Q: A histidine sits on a helix of the target, with tyrosines and charged side chains nearby. The protein is a TNase-like domain-containing protein from the Cyanobacteriota/Melainabacteria group, and its partner is an 80-residue minibinder.

Target: MKKFLIIVLTMFLNLSAFASERVQVTLSRIYDGDTIEVINEQNVKENIRLIGIDCFETKEIHRAYTQAYKNKMSIEEVTAKGVQQKKALVKLFETNNKKHLYLLRQGKDAYGRTLGIIYLGRLNINQYMLKSGNAMEYVYIKQ

Starting binder: QPFDFEKLTEEDAELDEIEKEAFDDNGEFDPDAVAGLGLSPEETAALGAELTARVAANRERLREYRRLYEEEMRRERERQ

Structure prediction before any mutation:
């Protein structure tokens, strides 16, 4: 009975730690200001959507027109802002290239992307992008 | 189907994803985007040609999208 109780308690503690544990990752690609690709702890490429923020698209794709329409912008204004926001994220990674990168997974979106928080050392980059004016707060609109 | 600038259809989202992930900033197919599929060089080239054709057709459709969007924005200015 004591051995079984220790095993169950250990499994319970491991489950709790697993649900909130940060994992070290390596940056593979930056798609835009709110989406990156990492090499995860299993050495597999994983797309990370930065939770809680939204950036403009960098290309004239369908979503860029949706953003342009909702924000009363020209398509050129959308893609120019998207490129600016992406460049801010690129610069953040470049100026901190000696720091370790950590992922905290928060779930999956409706498209199967990992919703996550990324840390450069102790810096929460999701919050950095928002507070620096290089991302907008994510607004979920129920249809 | 009429254009709906407020909503993103599943097909449009798929085409957007292909454009973002399989094509570089110069609009050229990036073979490294599909390297994880274990394809032969011949199979990779065939997939690249297919994706290039889909994206080229979609880019032409997006030029029509742009024209319709600019007309809608002009109409909104006239209503104000």
């Amino acid at each position: 009975m004591k051995k079984f109780l220790i095993i169950v308690l250990t499994m319970f503690l491991n489950l709790s730690a697993f649900a909130s544990e940060r994992v070290q990752v390596t940056l593979s690609r930056i798609y835009d200001g709110d989406t990156i690709e990492v090499i995860n702890e299993q050495n597999v490429k994983e797309n990370i959507r930065l939770i809680g923020i939204d950036c403009f698209e960098t290309k004239e794709i369908h979503r860029a027109y949706t953003q342009a329409y909702k924000n009363k912008m020209s398509i050129e204004e959308v893609t120019a802002k998207g490129v600016q926001q992406k460049k801010a994220l690129v610069k953040l990674f470049e100026t901190n290239n000696k720091k370790h990168l950590y992922l905290l997974r928060q779930g999956k979106d409706a498209y199967g992307r990992t919703l996550g928080i990324i840390y450069l050392g102790r810096l929460n980059i999701n919050q950095y992008m928002l507070k620096s004016g290089n991302a907008m707060e994510y607004v979920y609109i129920k249809q | 189907q009429p254009f709906d600038f407020e909503k993103l259809t599943e097909e449009d989202a798929e085409l957007d994803e292909i454009e973002k992930e399989a094509f570089d900033d110069n609009g050229e197919f990036d073979p490294d985007a599909v390297a994880g599929l274990g394809l032969s060089p011949e199979e990779t080239a065939a997939l690249g040609a297919e994706l290039t054709a889909r994206v080229a057709a979609n880019r032409e459709r997006l030029r029509e999208y742009r024209r319709l969007y600019e007309e809608e924005m002009r109409r909104e200015r006239e209503r104000q």

How are the designs judged?

A: Every structure and binding outcome here is computed, and none is measured. The histidine, target His62, lies between the binder's first and third helices. Each design is compared with the best design so far, initially the starting binder.

Q: What does Leu15Phe/Arg61Met/Arg66His do?

A: Predicted binding is reduced. In helix 3, binder Arg66 forms salt bridges with target Glu60 and Glu76, while its histidine replacement keeps only the contact with target Tyr65. Binder Met61 gives up a hydrogen bond to target His62, which the new Phe15 merely grazes. The lost charge pairing is a plausible cause.

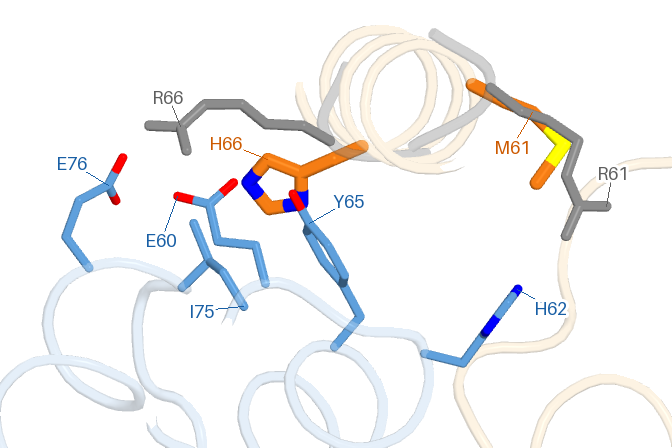
Arg66His and Arg61Met near target Glu60, His62 and Glu76, with old side chains gray, new ones orange and target residues blue. The close-ups each come from a single predicted structure, whose polar contacts are dashed; only those that persist from model to model count as bonds in the text.

Q: And Leu8Ile/Asp12His/Glu21Leu, in the opening loop and helix 1?

A: This reduces predicted binding. Binder Leu8 rests against target His62 and Arg63, whereas Ile8 only brushes His62, and binder His12 lacks the aspartate's hydrogen bond to that histidine. Binder Leu21 trades a hydrogen bond to target Asn47 for contact with target Phe12. The looser hold on His62 may explain the result.

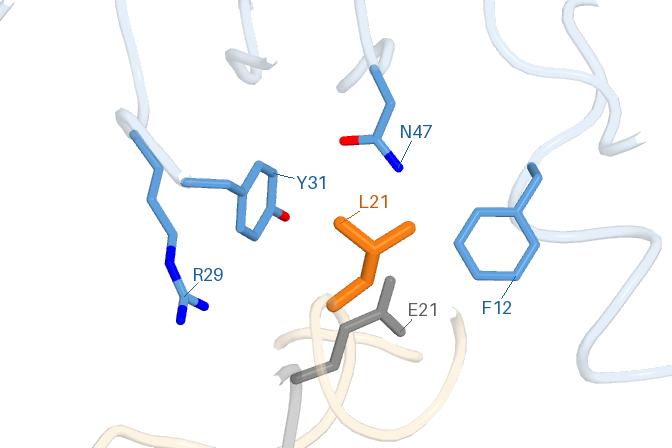
Glu21Leu beside target Phe12, Tyr31 and Asn47.

Q: What about Asp16His/Glu19Ser/Glu21Val, all in helix 1?

A: Predicted binding is greatly reduced, and the binder shifts. Binder Asp16 hydrogen-bonds to target His62 and the backbone of His62 and Arg63, a natural role for a small carboxylate. Binder His16 bonds to target Glu57 instead, Ser19 loses target Lys59 and Ile61, and Val21 touches target Asn47 without a hydrogen bond.

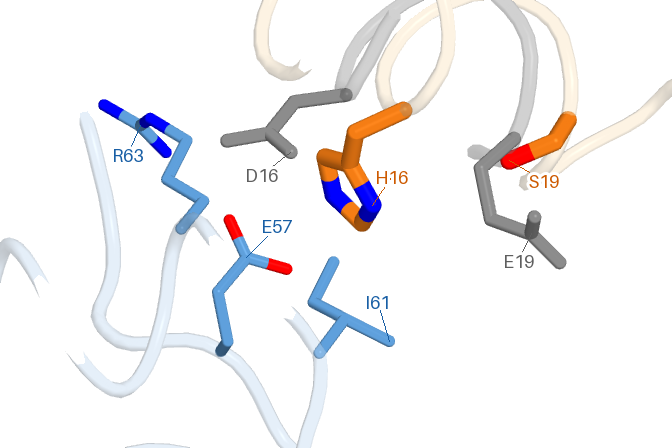
Asp16His and Glu19Ser in an overlay, with target Glu57, Ile61 and Arg63.

Q: How does Glu19Trp/Glu21Pro/Glu76Asp fare?

A: Predicted binding is sharply reduced, and the binder cannot be placed reliably. The original glutamates reach target Lys59 and Ile61, Tyr31 and Asn47, and Lys72, respectively. Proline could disrupt helix 1, but no new contacts are available to confirm that.

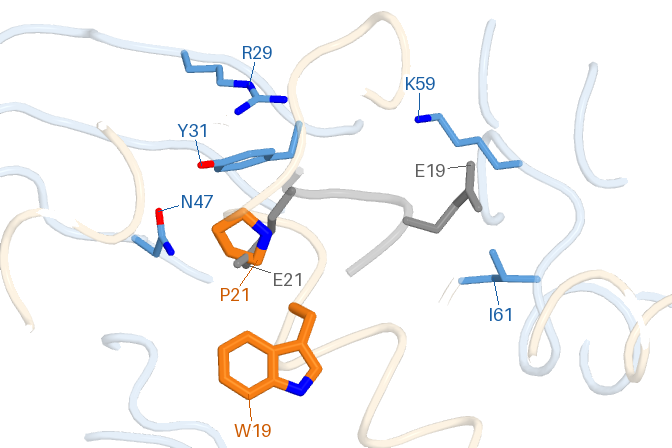
Glu21Pro and Glu19Trp near target Tyr31, Asn47, Lys59 and Ile61.

Q: What happens with Glu19Leu/Leu62Asn/Tyr69Phe?

A: There is a large reduction in predicted binding, again with no dependable placement. Binder Leu62 normally nestles among target Ile61, His62 and Tyr65, where a polar asparagine may fit poorly. The design also alters binder Glu19's contact with target Ile61 and removes binder Tyr69's hydroxyl, so the cause stays open.

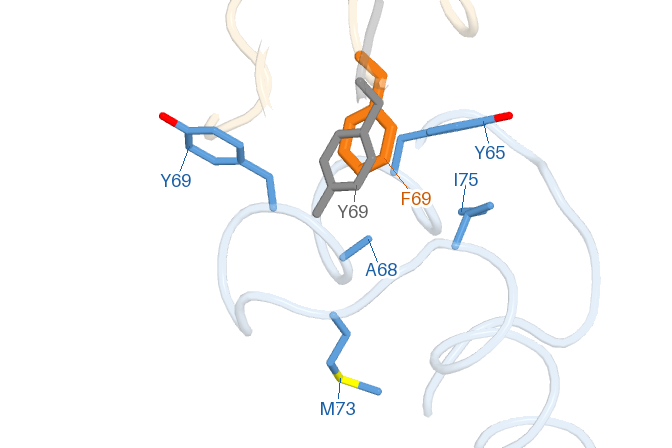
Tyr69Phe with target Tyr65, Ala68, Tyr69 and Met73.

Q: And Glu6Asn/Glu19Arg/Glu76Arg?

A: Predicted binding is strongly reduced. Binder Asn6 still touches target Tyr69, but binder Arg19 only skims target Lys59 and Ile61, and binder Arg76 loses the salt bridge to target Lys72. Placing positive charges near these lysines is probably unfavorable.

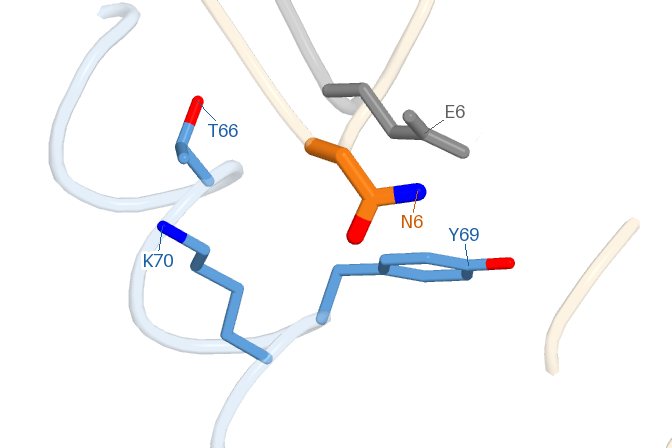
Glu6Asn near target Thr66, Tyr69 and Lys70.

Q: What comes of Asp16Leu/Arg66Ile/Tyr69Ile?

A: Predicted binding is greatly reduced, leaving the binder's position uncertain. These nonpolar side chains cannot reproduce binder Asp16's hydrogen bonds around target His62, binder Arg66's salt bridges, or binder Tyr69's bonds to the target backbone. Any of those losses could contribute.

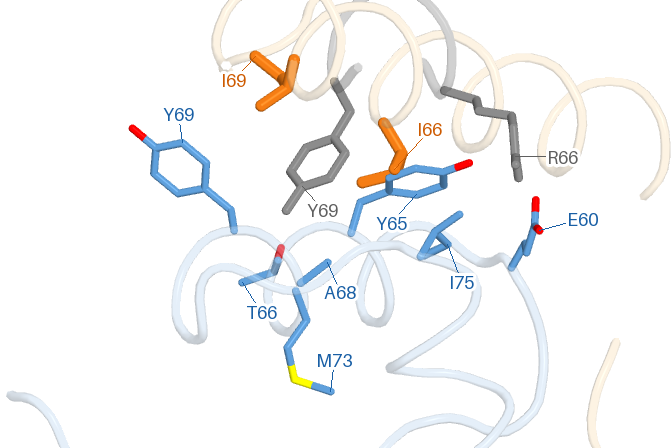
Tyr69Ile and Arg66Ile laid onto the earlier pose, near target Glu60, Tyr65 and Tyr69.

Q: How about Leu15Lys/Arg61Ala/Tyr69Phe?

A: Predicted binding is much reduced, and the binder sits differently. Binder Ala61 loses the hydrogen bond to target His62, and Phe69 leaves the patch around target Tyr65, Ala68 and Tyr69. Binder position 15 has no lasting contact before or after. The contacts do not reveal what triggers the move.

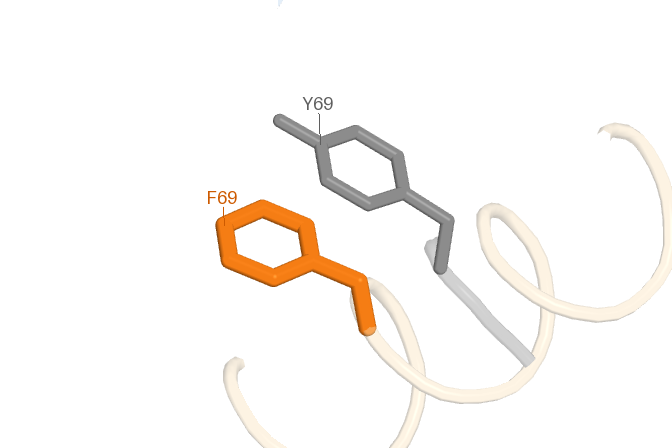
Tyr69Phe in an overlay, with no target residue near enough to draw.

Q: What does Glu17Leu/Glu21Leu/Ala35Glu give?

A: Predicted binding is improved, and this becomes the best design so far. Binder Leu17 lies against target Tyr111 and Arg113, where the glutamate had no stable contact. Binder Leu21 stays on target Tyr31 but gives up the bond to Asn47, and Glu35 in binder helix 2 gains a salt bridge to target Lys45. Leucine beside aromatic rings and an acid beside lysine both make chemical sense, though their shares cannot be separated.

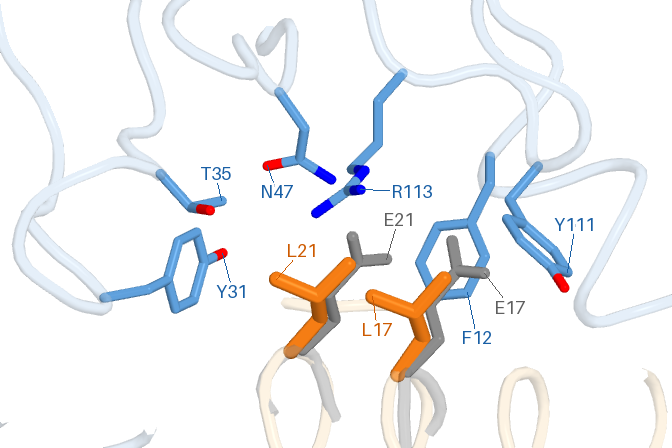
Glu21Leu and Glu17Leu in an overlay, with target Tyr31, Asn47, Tyr111 and Arg113.

Q: With those replacements carried forward, what does Arg66Lys/Tyr69Phe/Glu72Gln do?

A: Predicted binding is essentially unchanged, so they are the only ones retained. Binder Lys66 preserves the salt bridges to target Glu60 and Glu76. Binder Phe69 loses the backbone hydrogen bonds but keeps its ring against target Tyr65, Ala68 and Tyr69, and position 72 remains marginal. The hydroxyl appears dispensable here, so its removal may not explain the earlier reductions.

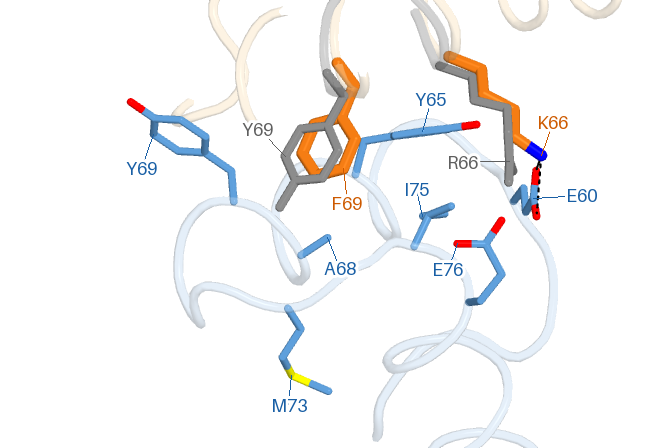
Tyr69Phe and Arg66Lys with target Glu60, Tyr65, Tyr69 and Glu76.

Q: And Ala33Ser/Leu37Tyr/Leu62Ile?

A: Predicted binding stays about the same, and the design is not adopted. Binder Ile62 keeps target Ile61 and His62 while exchanging Tyr65 for Glu60, suggesting that a similar hydrophobic side chain serves. In binder helix 2, Ser33 makes no lasting contact, and Tyr37 reaches target Met11 without evident benefit.

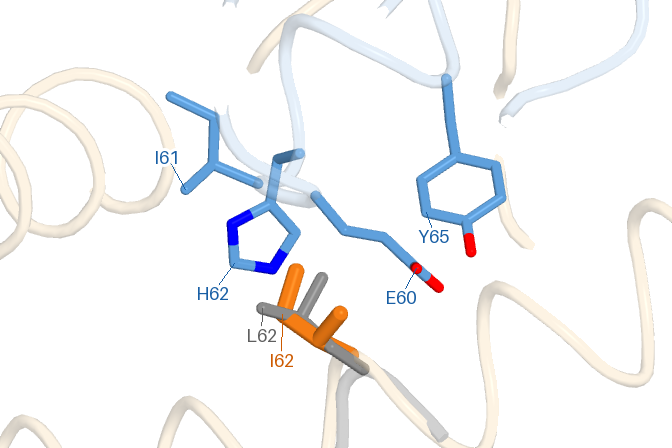
Leu62Ile among target Glu60, Ile61, His62 and Tyr65.

Q: What is the effect of Ala13Glu/Gly36Asp/Arg61Glu?

A: Predicted binding is improved, making this the best design so far. Binder Glu13 adds a hydrogen bond to target Tyr111, which alanine only touches. Binder Asp36 meets target Lys45 and bonds to its backbone, where glycine has no steady partner. These additions may outweigh the hydrogen bond to target His62 lost at binder position 61. All three replacements carry forward.

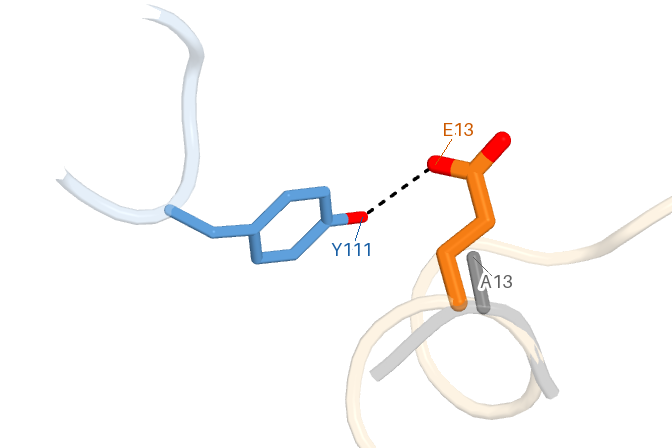
Ala13Glu beside target Tyr111.

Q: What about Lys7His/Leu37Phe/Asn58Ser?

A: The design leaves predicted binding roughly unchanged and is set aside. Binder positions 7 and 37 stay clear of lasting target contact, and Ser58 only grazes target His62, as the asparagine does. Such peripheral changes seem to matter little.

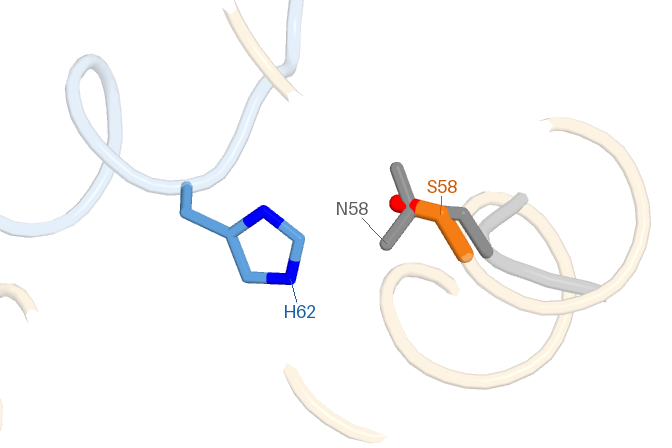
Asn58Ser beside target His62.

Q: How does Leu62His/Arg66His/Glu76Tyr fare in helix 3?

A: Predicted binding is greatly reduced. Binder His62 keeps the leucine's neighbors and even adds hydrogen bonds to target Glu60's backbone and target His62. However, binder His66 loses the salt bridges to target Glu60 and Glu76, binder Tyr76 loses target Lys72, and binder Asp36 leaves target Lys45. The new bonds apparently cannot compensate.

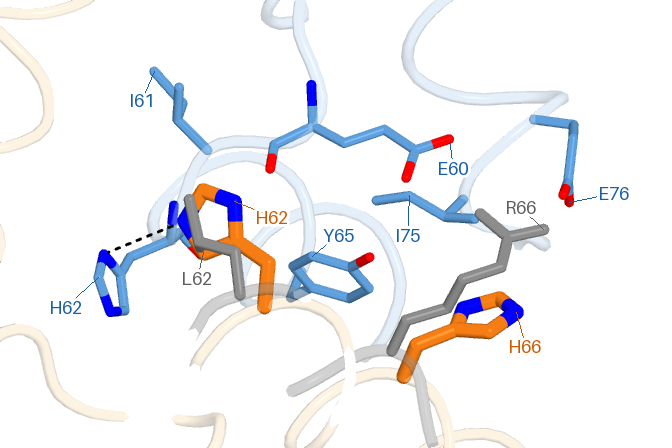
Leu62His and Arg66His with target Glu60, His62, Tyr65 and Glu76.

Q: And Glu6Leu/Leu17Val/Tyr69Val?

A: The result is a steep reduction in predicted binding. Binder Val69 retains only target Tyr69, losing target Tyr65, Ala68 and the backbone hydrogen bonds. Binder Val17 no longer reaches target Arg113, and binder Leu6 keeps target Lys70 but loses target Tyr69. The valines are probably too small to cover the same surfaces.

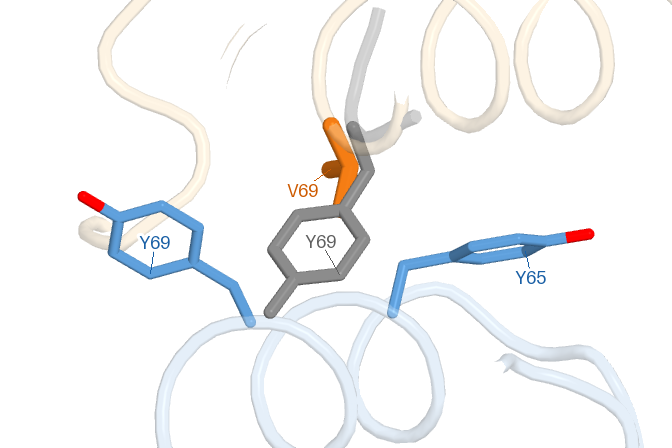
Tyr69Val in an overlay, with target Tyr65 and Tyr69.

Q: What does Leu8Ile/Arg66Asn/Tyr69Lys do?

A: Predicted binding is strongly reduced, and the binder moves. Binder Asn66 and Lys69 both lose touch with the target, while binder Ile8 leaves target His62 and Arg63 to brush Thr66 and Lys70. Removing the charge at 66 and the ring at 69 plausibly releases helix 3.

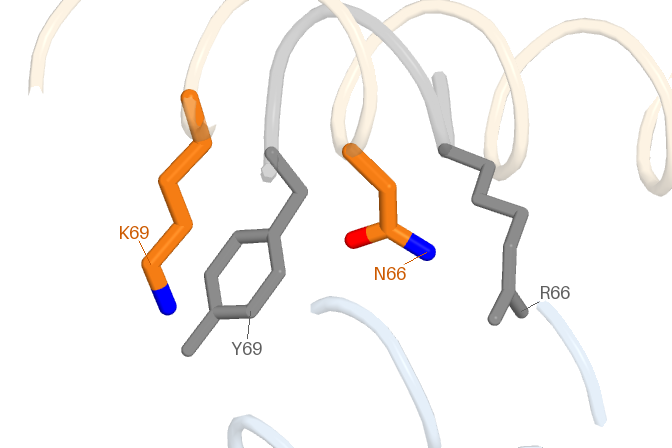
Tyr69Lys and Arg66Asn in an overlay, with no target residue near enough to draw.

Q: What happens with Leu21Pro/Arg66His/Tyr69Thr?

A: Predicted binding is greatly reduced, with no trustworthy arrangement of the complex. Proline may distort binder helix 1 where Leu21 meets target Tyr31. Helix 3 also gives up the arginine facing target Glu60 and Glu76 and the ring beside target Tyr65, so no single cause stands out.

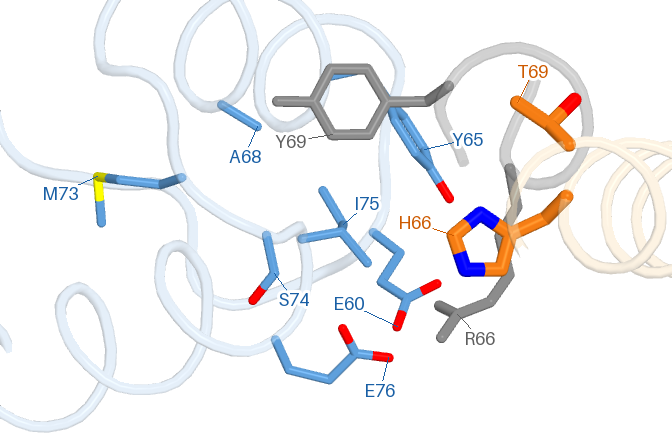
Tyr69Thr and Arg66His laid onto the earlier pose, near target Glu60, Tyr65 and Glu76.

Q: And Glu10Gln/Asn58Phe/Met73Leu?

A: Predicted binding is reduced. Binder Gln10 and Phe58 turn faint contacts into closer ones with target Tyr111 and His62, respectively, and binder Leu73 moves from the edge of target Lys72 and Met73 to Ser74. Binder Asp12 loses its hydrogen bond to target His62, perhaps through crowding by the new ring, though the contacts do not settle this.

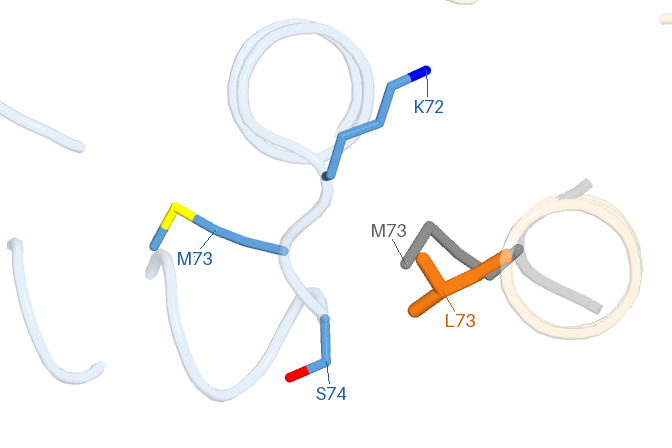
Met73Leu near target Lys72, Met73 and Ser74.

Q: Which design is best overall?

A: It carries Ala13Glu/Glu17Leu/Glu21Leu/Ala35Glu/Gly36Asp/Arg61Glu. Its predicted binding is greatly improved over the start, and its interface is modelled with confidence.

Final binder: QPFDFEKLTEEDEELDLIEKLAFDDNGEFDPDAVEDLGLSPEETAALGAELTARVAANREELREYRRLYEEEMRRERERQ

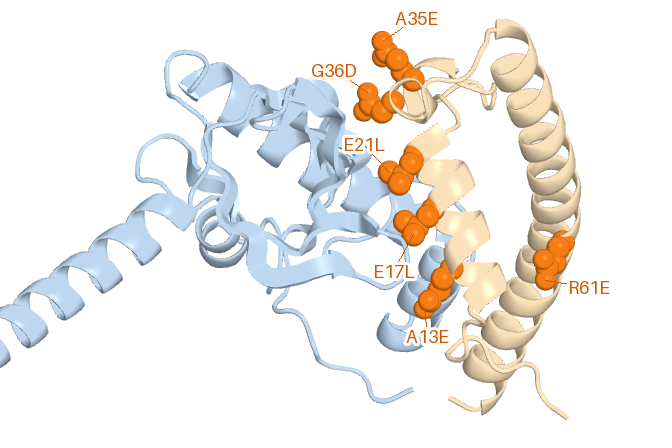
The whole final complex, with the target pale blue, the binder pale orange and side chains differing from the start as orange spheres.

Q: What does this target want from a binder?

A: The predictions favor surrounding target His62 with hydrogen-bonding aspartates at binder positions 12 and 16, leucine at 8, and leucine or isoleucine at 62. In helix 3, they favor arginine or lysine at 66 for target Glu60 and Glu76, tyrosine or phenylalanine at 69 for target Tyr65, Ala68 and Tyr69, and glutamate at 76 for target Lys72.

The predicted gains come with a wider interface: binder Glu13 and Leu17 at target Tyr111, binder Leu21 at target Tyr31, and binder Glu35 and Asp36 at target Lys45. Binder Glu19 also looks worth keeping, since every design replacing it has much lower predicted binding.

The predictions disfavor proline in helix 1, loss of the positive charge at binder 66, nonaromatic residues at 69, and arginines facing target Lys59 and Lys72. Because the replacements come in groups, each of these preferences remains an inference.